# Mutating a minibinder against an ABM domain-containing protein

The target is an ABM domain-containing protein from Pseudomonadota.

Target sequence: MKNLVIVSFPAKVETLDQLKELLEAALPDTRSFDGCISVRTFIEESSNTIHLIEDWETLEHQANYLSWRIETGLLDLLEPLLLGGASSLKATICGPELTDI

Starting binder sequence: SPILEELARQFLETKEKALALIEEKLREGKINEKERKKFLTQIAFVNLQFQEVMKNPDEESLRYWLFLIQKVLKDVERQ

The two are predicted to dock like this:
Amino acid sequence: MKNLVIVSFPAKVETLDQLKELLEAALPDTRSFDGCISVRTFIEESSNTIHLIEDWETLEHQANYLSWRIETGLLDLLEPLLLGGASSLKATICGPELTDI
Amino acid sequence: SPILEELARQFLETKEKALALIEEKLREGKINEKERKKFLTQIAFVNLQFQEVMKNPDEESLRYWLFLIQKVLKDVERQ
């Protein structure tokens, strides 16, 4: 069963390329993390925001993944890159796929 | 909503417990100031996400961030 979490990274204009490099380096581990089904990446150009469209077996799997990233220093890496600092990272919890529509 | 209020109550209780335990562990010498600041940064981030959810709360989001703050508490307890 797919559970959707959208993780959004509003980059500063001057650090967008650095954010892309950080995500390129990080996403192989994300995609191989326990319970990760897939991660697709998109840019919303009007806000310099990169959106990760993450499908997980359960929301708990994704929460464990995010906890691991926080424990291993993600917030420190994001602080100079995001408009408004690391606290502007947003996780939108959508939950299970609606398979009837 | 009773369930949303209860989840929010549990979040705040867990956060306060984690904050108190961090200070206790520091006094006991089980963590140093660098580790204390690391935990406080984690709690601050999770709390900001929780505050954002509280602007228009829903059960799945509250359960998600409750799980995150409980994980931080467990990590402090293991120190």

All structures and binding outcomes here are computed predictions, with no measured affinities behind them.

## Step 1: D75F

D75F, on helix 3 of the binder, is predicted to strengthen binding greatly. The starting aspartate sits close to the target's E71, putting like charges side by side. The phenylalanine instead lies against E71 and S67, a turn apart on the same target helix.

The surroundings change too. Binder R78 forms a salt bridge with target E71, binder L68 reaches target L66, and binder K71 meets target S67, while binder K38 gives up its hydrogen bond to the backbone of target E71. The gain probably combines relief of charge repulsion with better packing along the helix. D75F is carried forward, and this design becomes the parent, the best so far, against which the next mutation is judged.

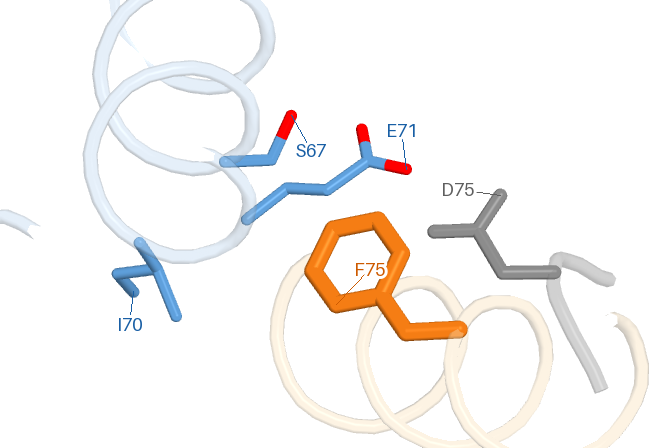
D75F beside target S67, I70 and E71, with the old side chain in gray, the new one in orange and the target's residues in blue. In every panel, a dashed line is a polar contact in that particular model; the text follows the consensus of the predictions, so the two can differ.

## Step 2: Q49F

Q49F, on binder helix 2, scores far below the parent. In the parent, the glutamine hydrogen-bonds to the backbone of target L89 and A91, where a loop runs into a strand. An amide suits exposed main chain because it can both donate and accept hydrogen bonds.

A phenyl ring offers no equivalent and needs more room. The prediction gives no reliable placement for this variant, so I can't say what the ring does, but losing the backbone bonds is a likely cause. Q49 stays.

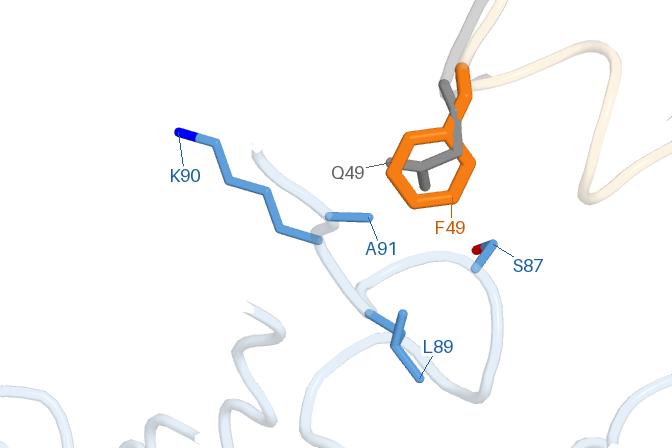
The binder's Q49F mutation, shown with target S87, L89, K90 and A91.

## Step 3: F75L

With F75L on helix 3, the binder is predicted to bind much worse. Leucine still touches target E71 but no longer reaches target S67. Elsewhere, binder L68 loses target L66, and binder T41 picks up target L75.

Leucine is as uncharged as phenylalanine, so removing the acid is unlikely to be the whole explanation for step 1. The position seems to need a side chain that covers more of the target helix than a short, branched one can. The parent keeps F75.

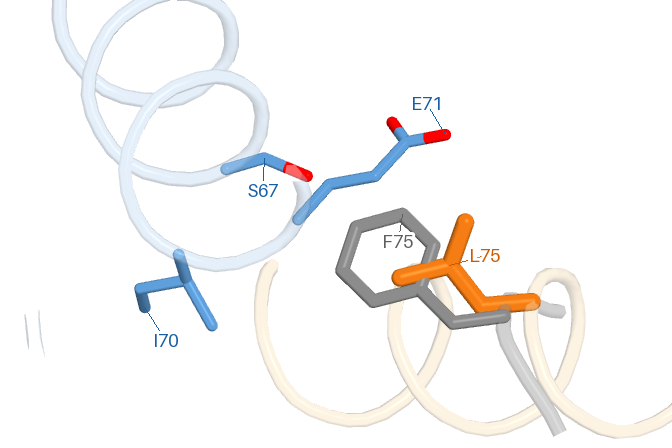
Close-up of F75L with S67, I70 and E71 of the target.

## Step 4: F67V

F67V, also on binder helix 3, is inferior to the parent by the score. The phenylalanine rests on target A63 and N64, further toward the start of the helix that carries S67 and E71. Valine holds on to A63 alone, and over on binder helix 2, L48 loses touch with target S87.

The simplest reading is that the smaller side chain buries less of the target's surface. Valine's branching at the beta carbon also makes it a modest helix former, which may add to the cost. The mutation is dropped.

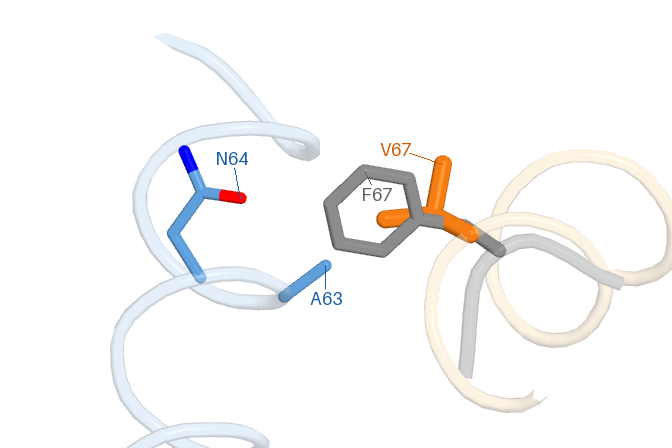
F67V on the binder, next to target A63 and N64.

## Step 5: Y64R

Y64R, on binder helix 3, scores about level with the parent. The tyrosine hydrogen-bonds to target Q62 and nestles against Q62, A63 and the strand residue I93. Arginine preserves the hydrogen bond and the contacts with A63 and I93, and binder F75 gains a contact with target I70.

An aromatic ring is apparently not essential here. Arginine's aliphatic stem and polar tip seem to do much the same jobs as tyrosine's ring and hydroxyl. With no advantage to the swap, Y64 remains.

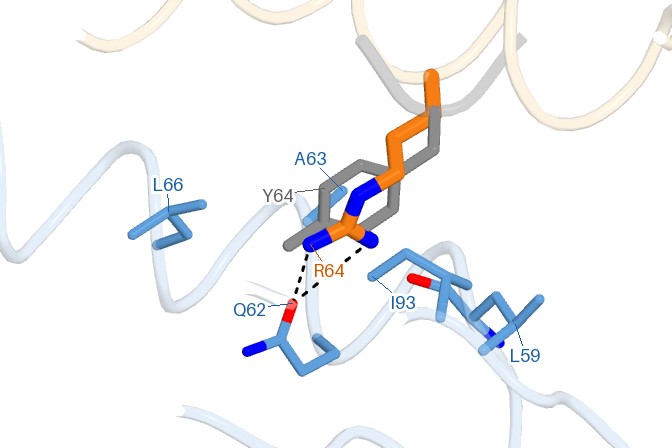
Y64R among target residues L59, Q62, A63, L66 and I93.

## Step 6: F45D

F45D, on binder helix 2, is predicted to weaken binding severely. The phenylalanine sits in a hydrophobic patch made of target I70, L75 and L89. Aspartate touches target L75 and S87 but leaves I70 and L89 behind. The losses spread to both of the binder's interface helices: L48 parts from target S87, W65 from target L66, and F75 from target S67.

A carboxylate is costly to strip of water, and these aliphatic side chains offer it nothing in return. That mismatch, with the loss of the ring's bulk, probably unsettles the way the binder is seated. F45 is retained.

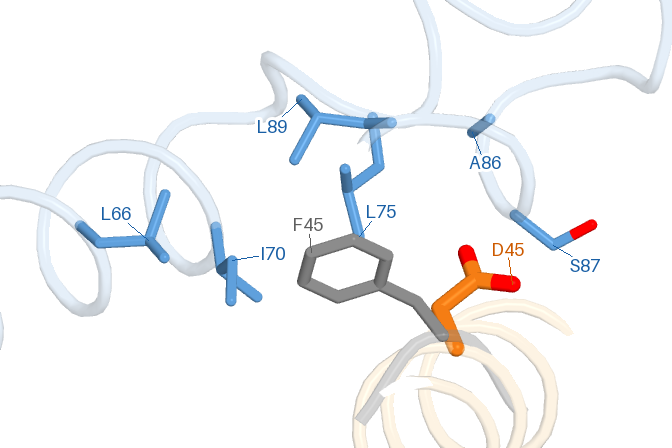
F45D with the target's L66, I70, L75, A86, S87 and L89.

## Step 7: F75R

F75R leaves predicted binding essentially unchanged. Where the phenylalanine leans on target S67 and E71, arginine hydrogen-bonds to S67 and runs alongside E71. Binder L48 loses its contact with target S87, with no evident net cost.

This helps interpret the other variants at binder position 75. Phenylalanine and arginine differ in chemistry, yet both are large and here span S67 and E71, whereas the shorter aspartate and leucine do not. Reach may therefore count for more than hydrophobicity, and a positive charge should be comfortable near the glutamate. The parent continues with F75.

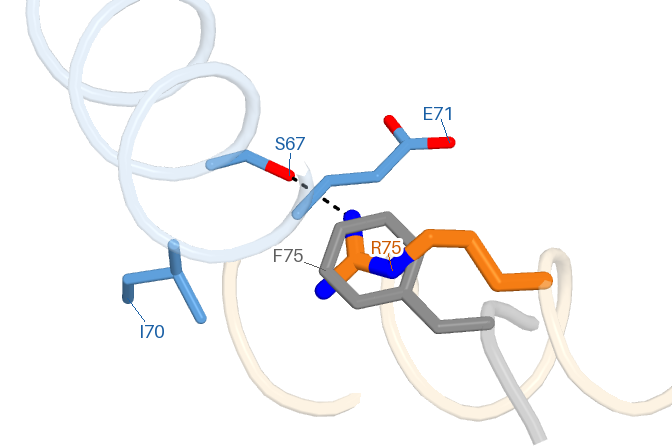
The F75R mutation alongside target S67, I70 and E71.

## Step 8: F67Y

By the score, F67Y on binder helix 3 is neither superior nor inferior to the parent. Tyrosine keeps the ring's contacts with target A63 and N64, adds a hydrogen bond to N64, and extends to the target's E60. Meanwhile binder L68 comes away from target L66.

The added contacts bring no net benefit, perhaps because a hydrogen bond near solvent largely replaces one to water. Taken with the valine result, this suggests that the ring is the useful part. F67 is left in place.

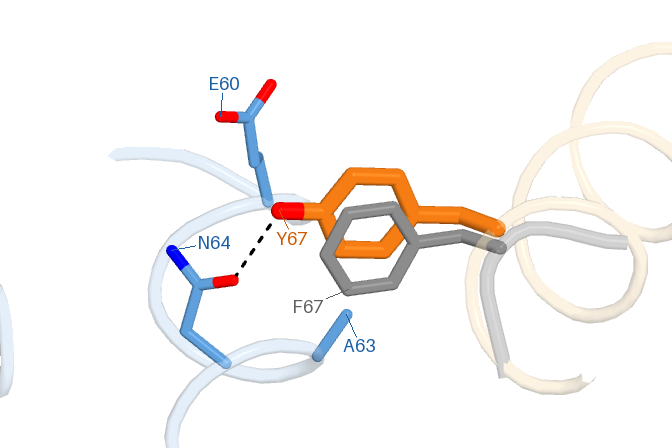
F67Y shown against the target's E60, A63 and N64.

## Step 9: K71Q

K71Q, on binder helix 3, scores above the parent. Lysine and glutamine both rest against target S67, and nothing is gained or lost elsewhere, so the contacts don't explain the improvement.

One possibility is that a neutral amide is easier to shelter against the target helix than a charged amine. K71Q joins D75F in the new parent.

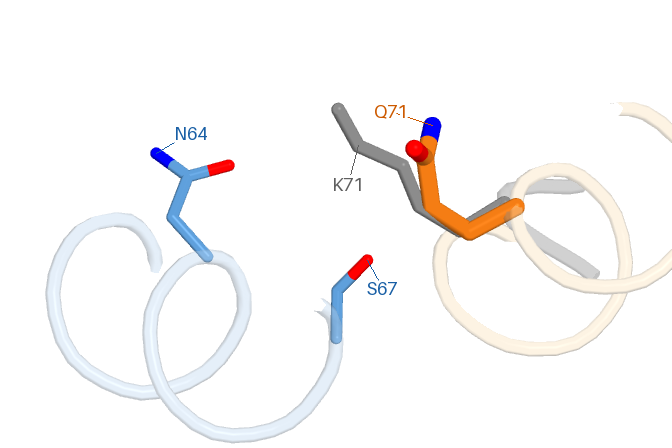
Binder mutation K71Q near target N64 and S67.

## Step 10: Q49V

The Q49V variant, altered on binder helix 2, is predicted to bind far worse than the parent. Valine has no polar group to take over glutamine's hydrogen bonds to the main chain of target L89 and A91, and the modelled arrangement is too uncertain to read new contacts from.

A small hydrophobic residue thus fares poorly here, as a large one does. That argues against crowding as the sole problem and points to the missing amide. The mutation is not kept.

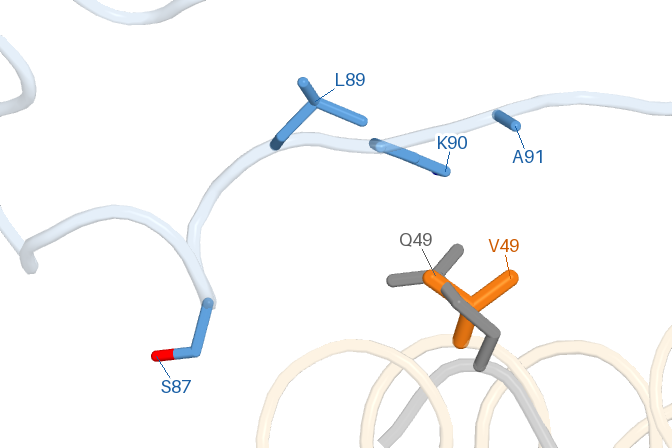
Q49V in view of target residues S87, L89, K90 and A91.

## Step 11: Y64W

Y64W, on binder helix 3, is markedly inferior by the score. Tryptophan keeps tyrosine's contacts with target A63 and I93 and also presses against Q62, L66 and A91. However, the hydrogen bond to target Q62 gives way to one with the backbone of target L59, and binder W65 loses its contact with target L66.

Touching more of the target does not guarantee a better fit. Tyrosine and arginine both bond to Q62 and score alike, so that interaction may matter, or the broad, rigid indole may fit awkwardly between the target's helix and strand. Y64 stays in the parent.

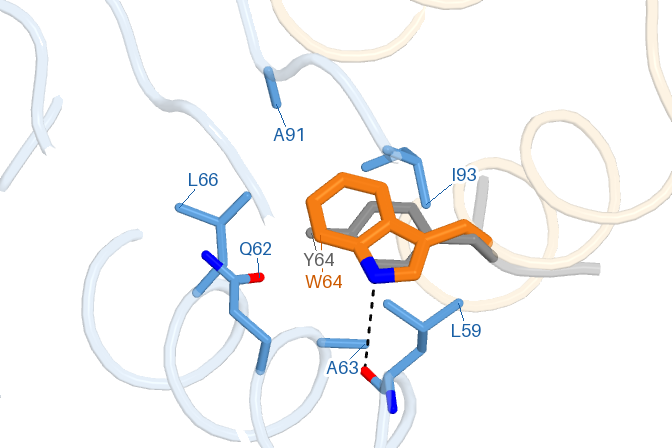
Y64W surrounded by target L59, Q62, A63, L66, A91 and I93.

## Step 12: Q49N

Q49N, on binder helix 2, is predicted to strengthen binding. Asparagine is a methylene shorter than glutamine but still hydrogen-bonds to the backbone of target L89 and A91. Helix 3 adjusts as well: binder Y64 settles against target Q62, and binder Q71 gains a hydrogen bond to target S67, while binder W65 loses target L66 and binder L68 loses target A63.

My inference is that the shorter amide satisfies the same backbone with less flexibility to give up, and perhaps lets the binder sit a little differently. Since the contact between W65 and L66 disappears here too, its loss alone is unlikely to explain step 11. Q49N is carried forward with K71Q and D75F.

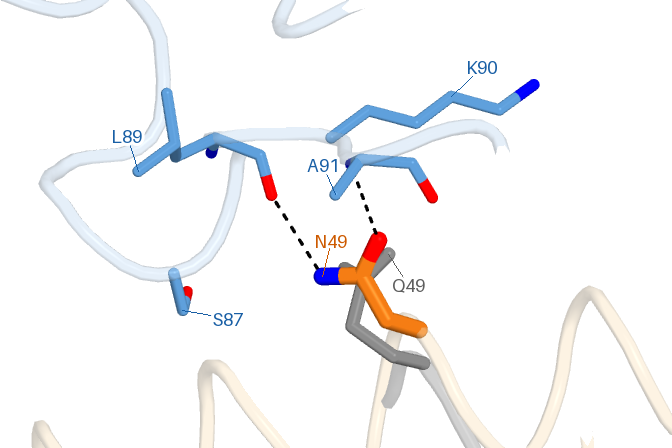
Close-up of Q49N with the target's S87, L89, K90 and A91.

## Step 13: E60D

E60D, at the start of binder helix 3, scores about the same as the parent. Either acid touches target L59, and with aspartate the neighbouring binder S61 also meets target I93.

Side-chain length seems to matter little at this end of the interface, although a swap between acids says nothing about the importance of the charge. The binder keeps E60.

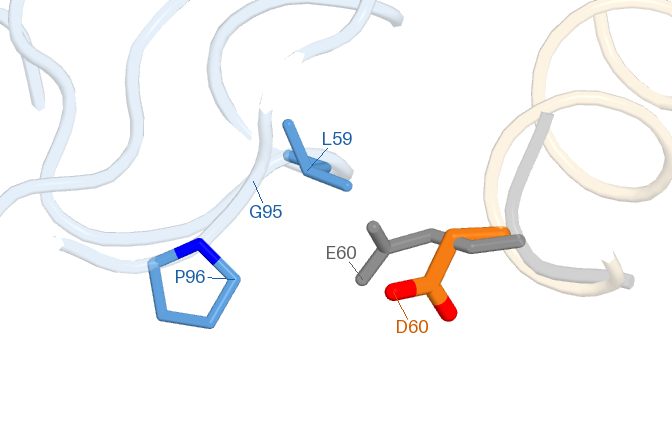
The binder's E60D with target L59, G95 and P96.

## Step 14: E16K

E16K, on binder helix 1, makes no appreciable difference to predicted binding. Neither the glutamate nor the lysine has a persistent contact with the target.

Helices 2 and 3 form the binding face, so even a charge reversal on helix 1 is plausibly too remote to register. The parent is unchanged.

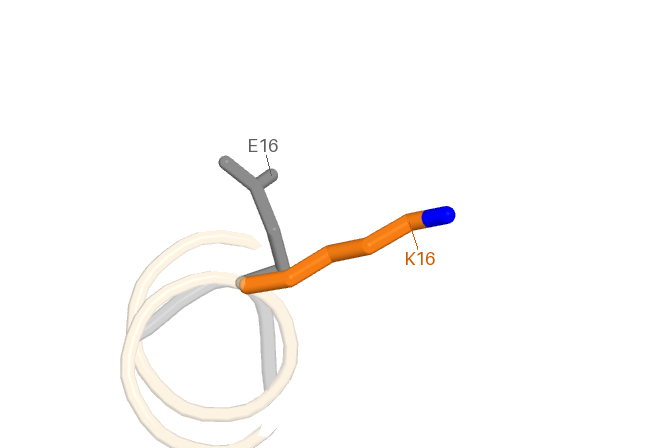
E16K on the binder, with no target residue close enough to draw.

## Step 15: F67P

F67P, within binder helix 3, scores below the parent. The ring's contacts with target A63 and N64 vanish, and proline makes no lasting contact in their place. A turn further along, binder Q71 loses both its hydrogen bond and its packing with target S67.

Proline lacks the backbone NH that a helix relies on, so a local distortion could account for the effect on Q71. As with valine, removing the aromatic ring probably carries its own penalty. F67 is retained.

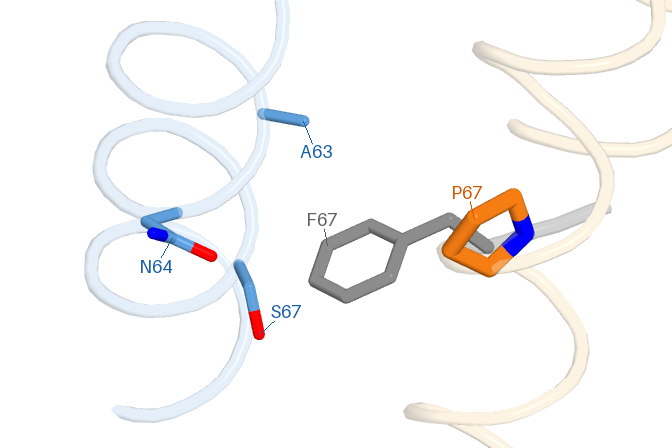
F67P beside A63, N64 and S67 of the target.

## Step 16: N56Q

With N56Q, in the loop between binder helices 2 and 3, the design is predicted to bind about as well as the parent. Neither residue engages the target consistently.

The same pair of amides scores differently at binder position 49, presumably because length matters there for meeting the target's backbone. Here there is no such partner, and N56 stays.

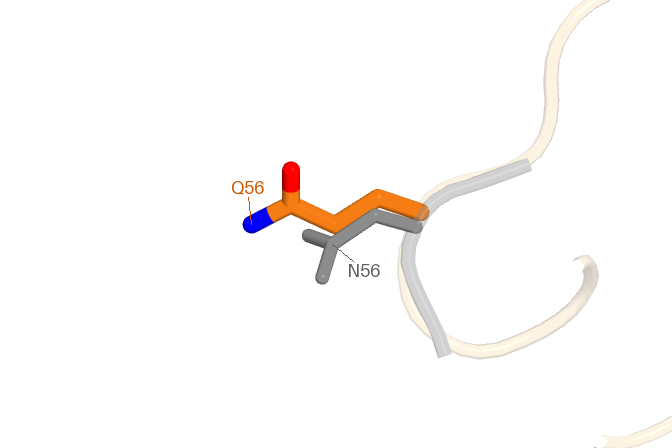
The binder's N56Q mutation, with no target residue near enough to be shown.

## The final design and what the target favors

The best design is the one from step 12, which carries Q49N, K71Q and D75F. It scores far above the start, and its interface is predicted with confidence.

Final binder sequence: SPILEELARQFLETKEKALALIEEKLREGKINEKERKKFLTQIAFVNLNFQEVMKNPDEESLRYWLFLIQQVLKFVERQ

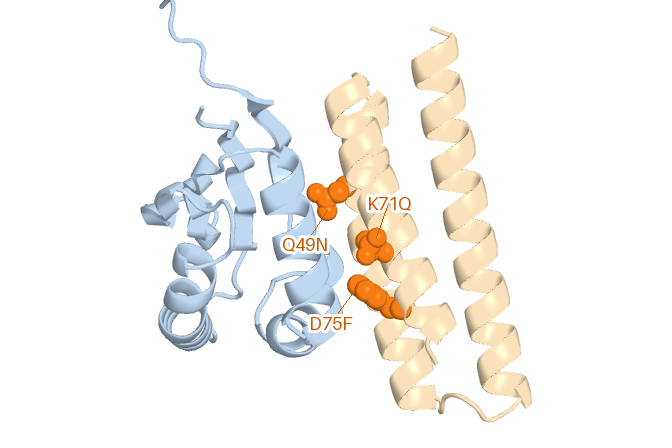
The whole final complex, with the target in pale blue, the binder in pale orange and the side chains that differ from the start as orange spheres.

On binder helix 2, the predictions favor a hydrophobic anchor next to a polar one. F45 covers target L66, I70, L75, S87 and L89, flanked by binder Q42 and L48. Binder position 49 calls for an amide that can bond to the backbone of target L89 and A91, with asparagine preferred to glutamine.

On binder helix 3, they favor a side chain at position 64 that both packs and hydrogen-bonds to target Q62, as tyrosine and arginine do. Position 67 does best with an aromatic ring over target A63 and N64, and position 71 with glutamine rather than lysine against target S67. Position 75 suits a large residue, phenylalanine or arginine. In the final model F75 lies on target I70 and E71 rather than S67, so its coverage of the helix may matter more than any particular partner, and binder R78 pairs with the charge of E71.

The predictions argue against aspartate at binder positions 45 and 75, hydrophobic residues at 49, tryptophan at 64, valine or proline at 67, and leucine at 75. They are indifferent to the swaps tried at 16, 56 and 60.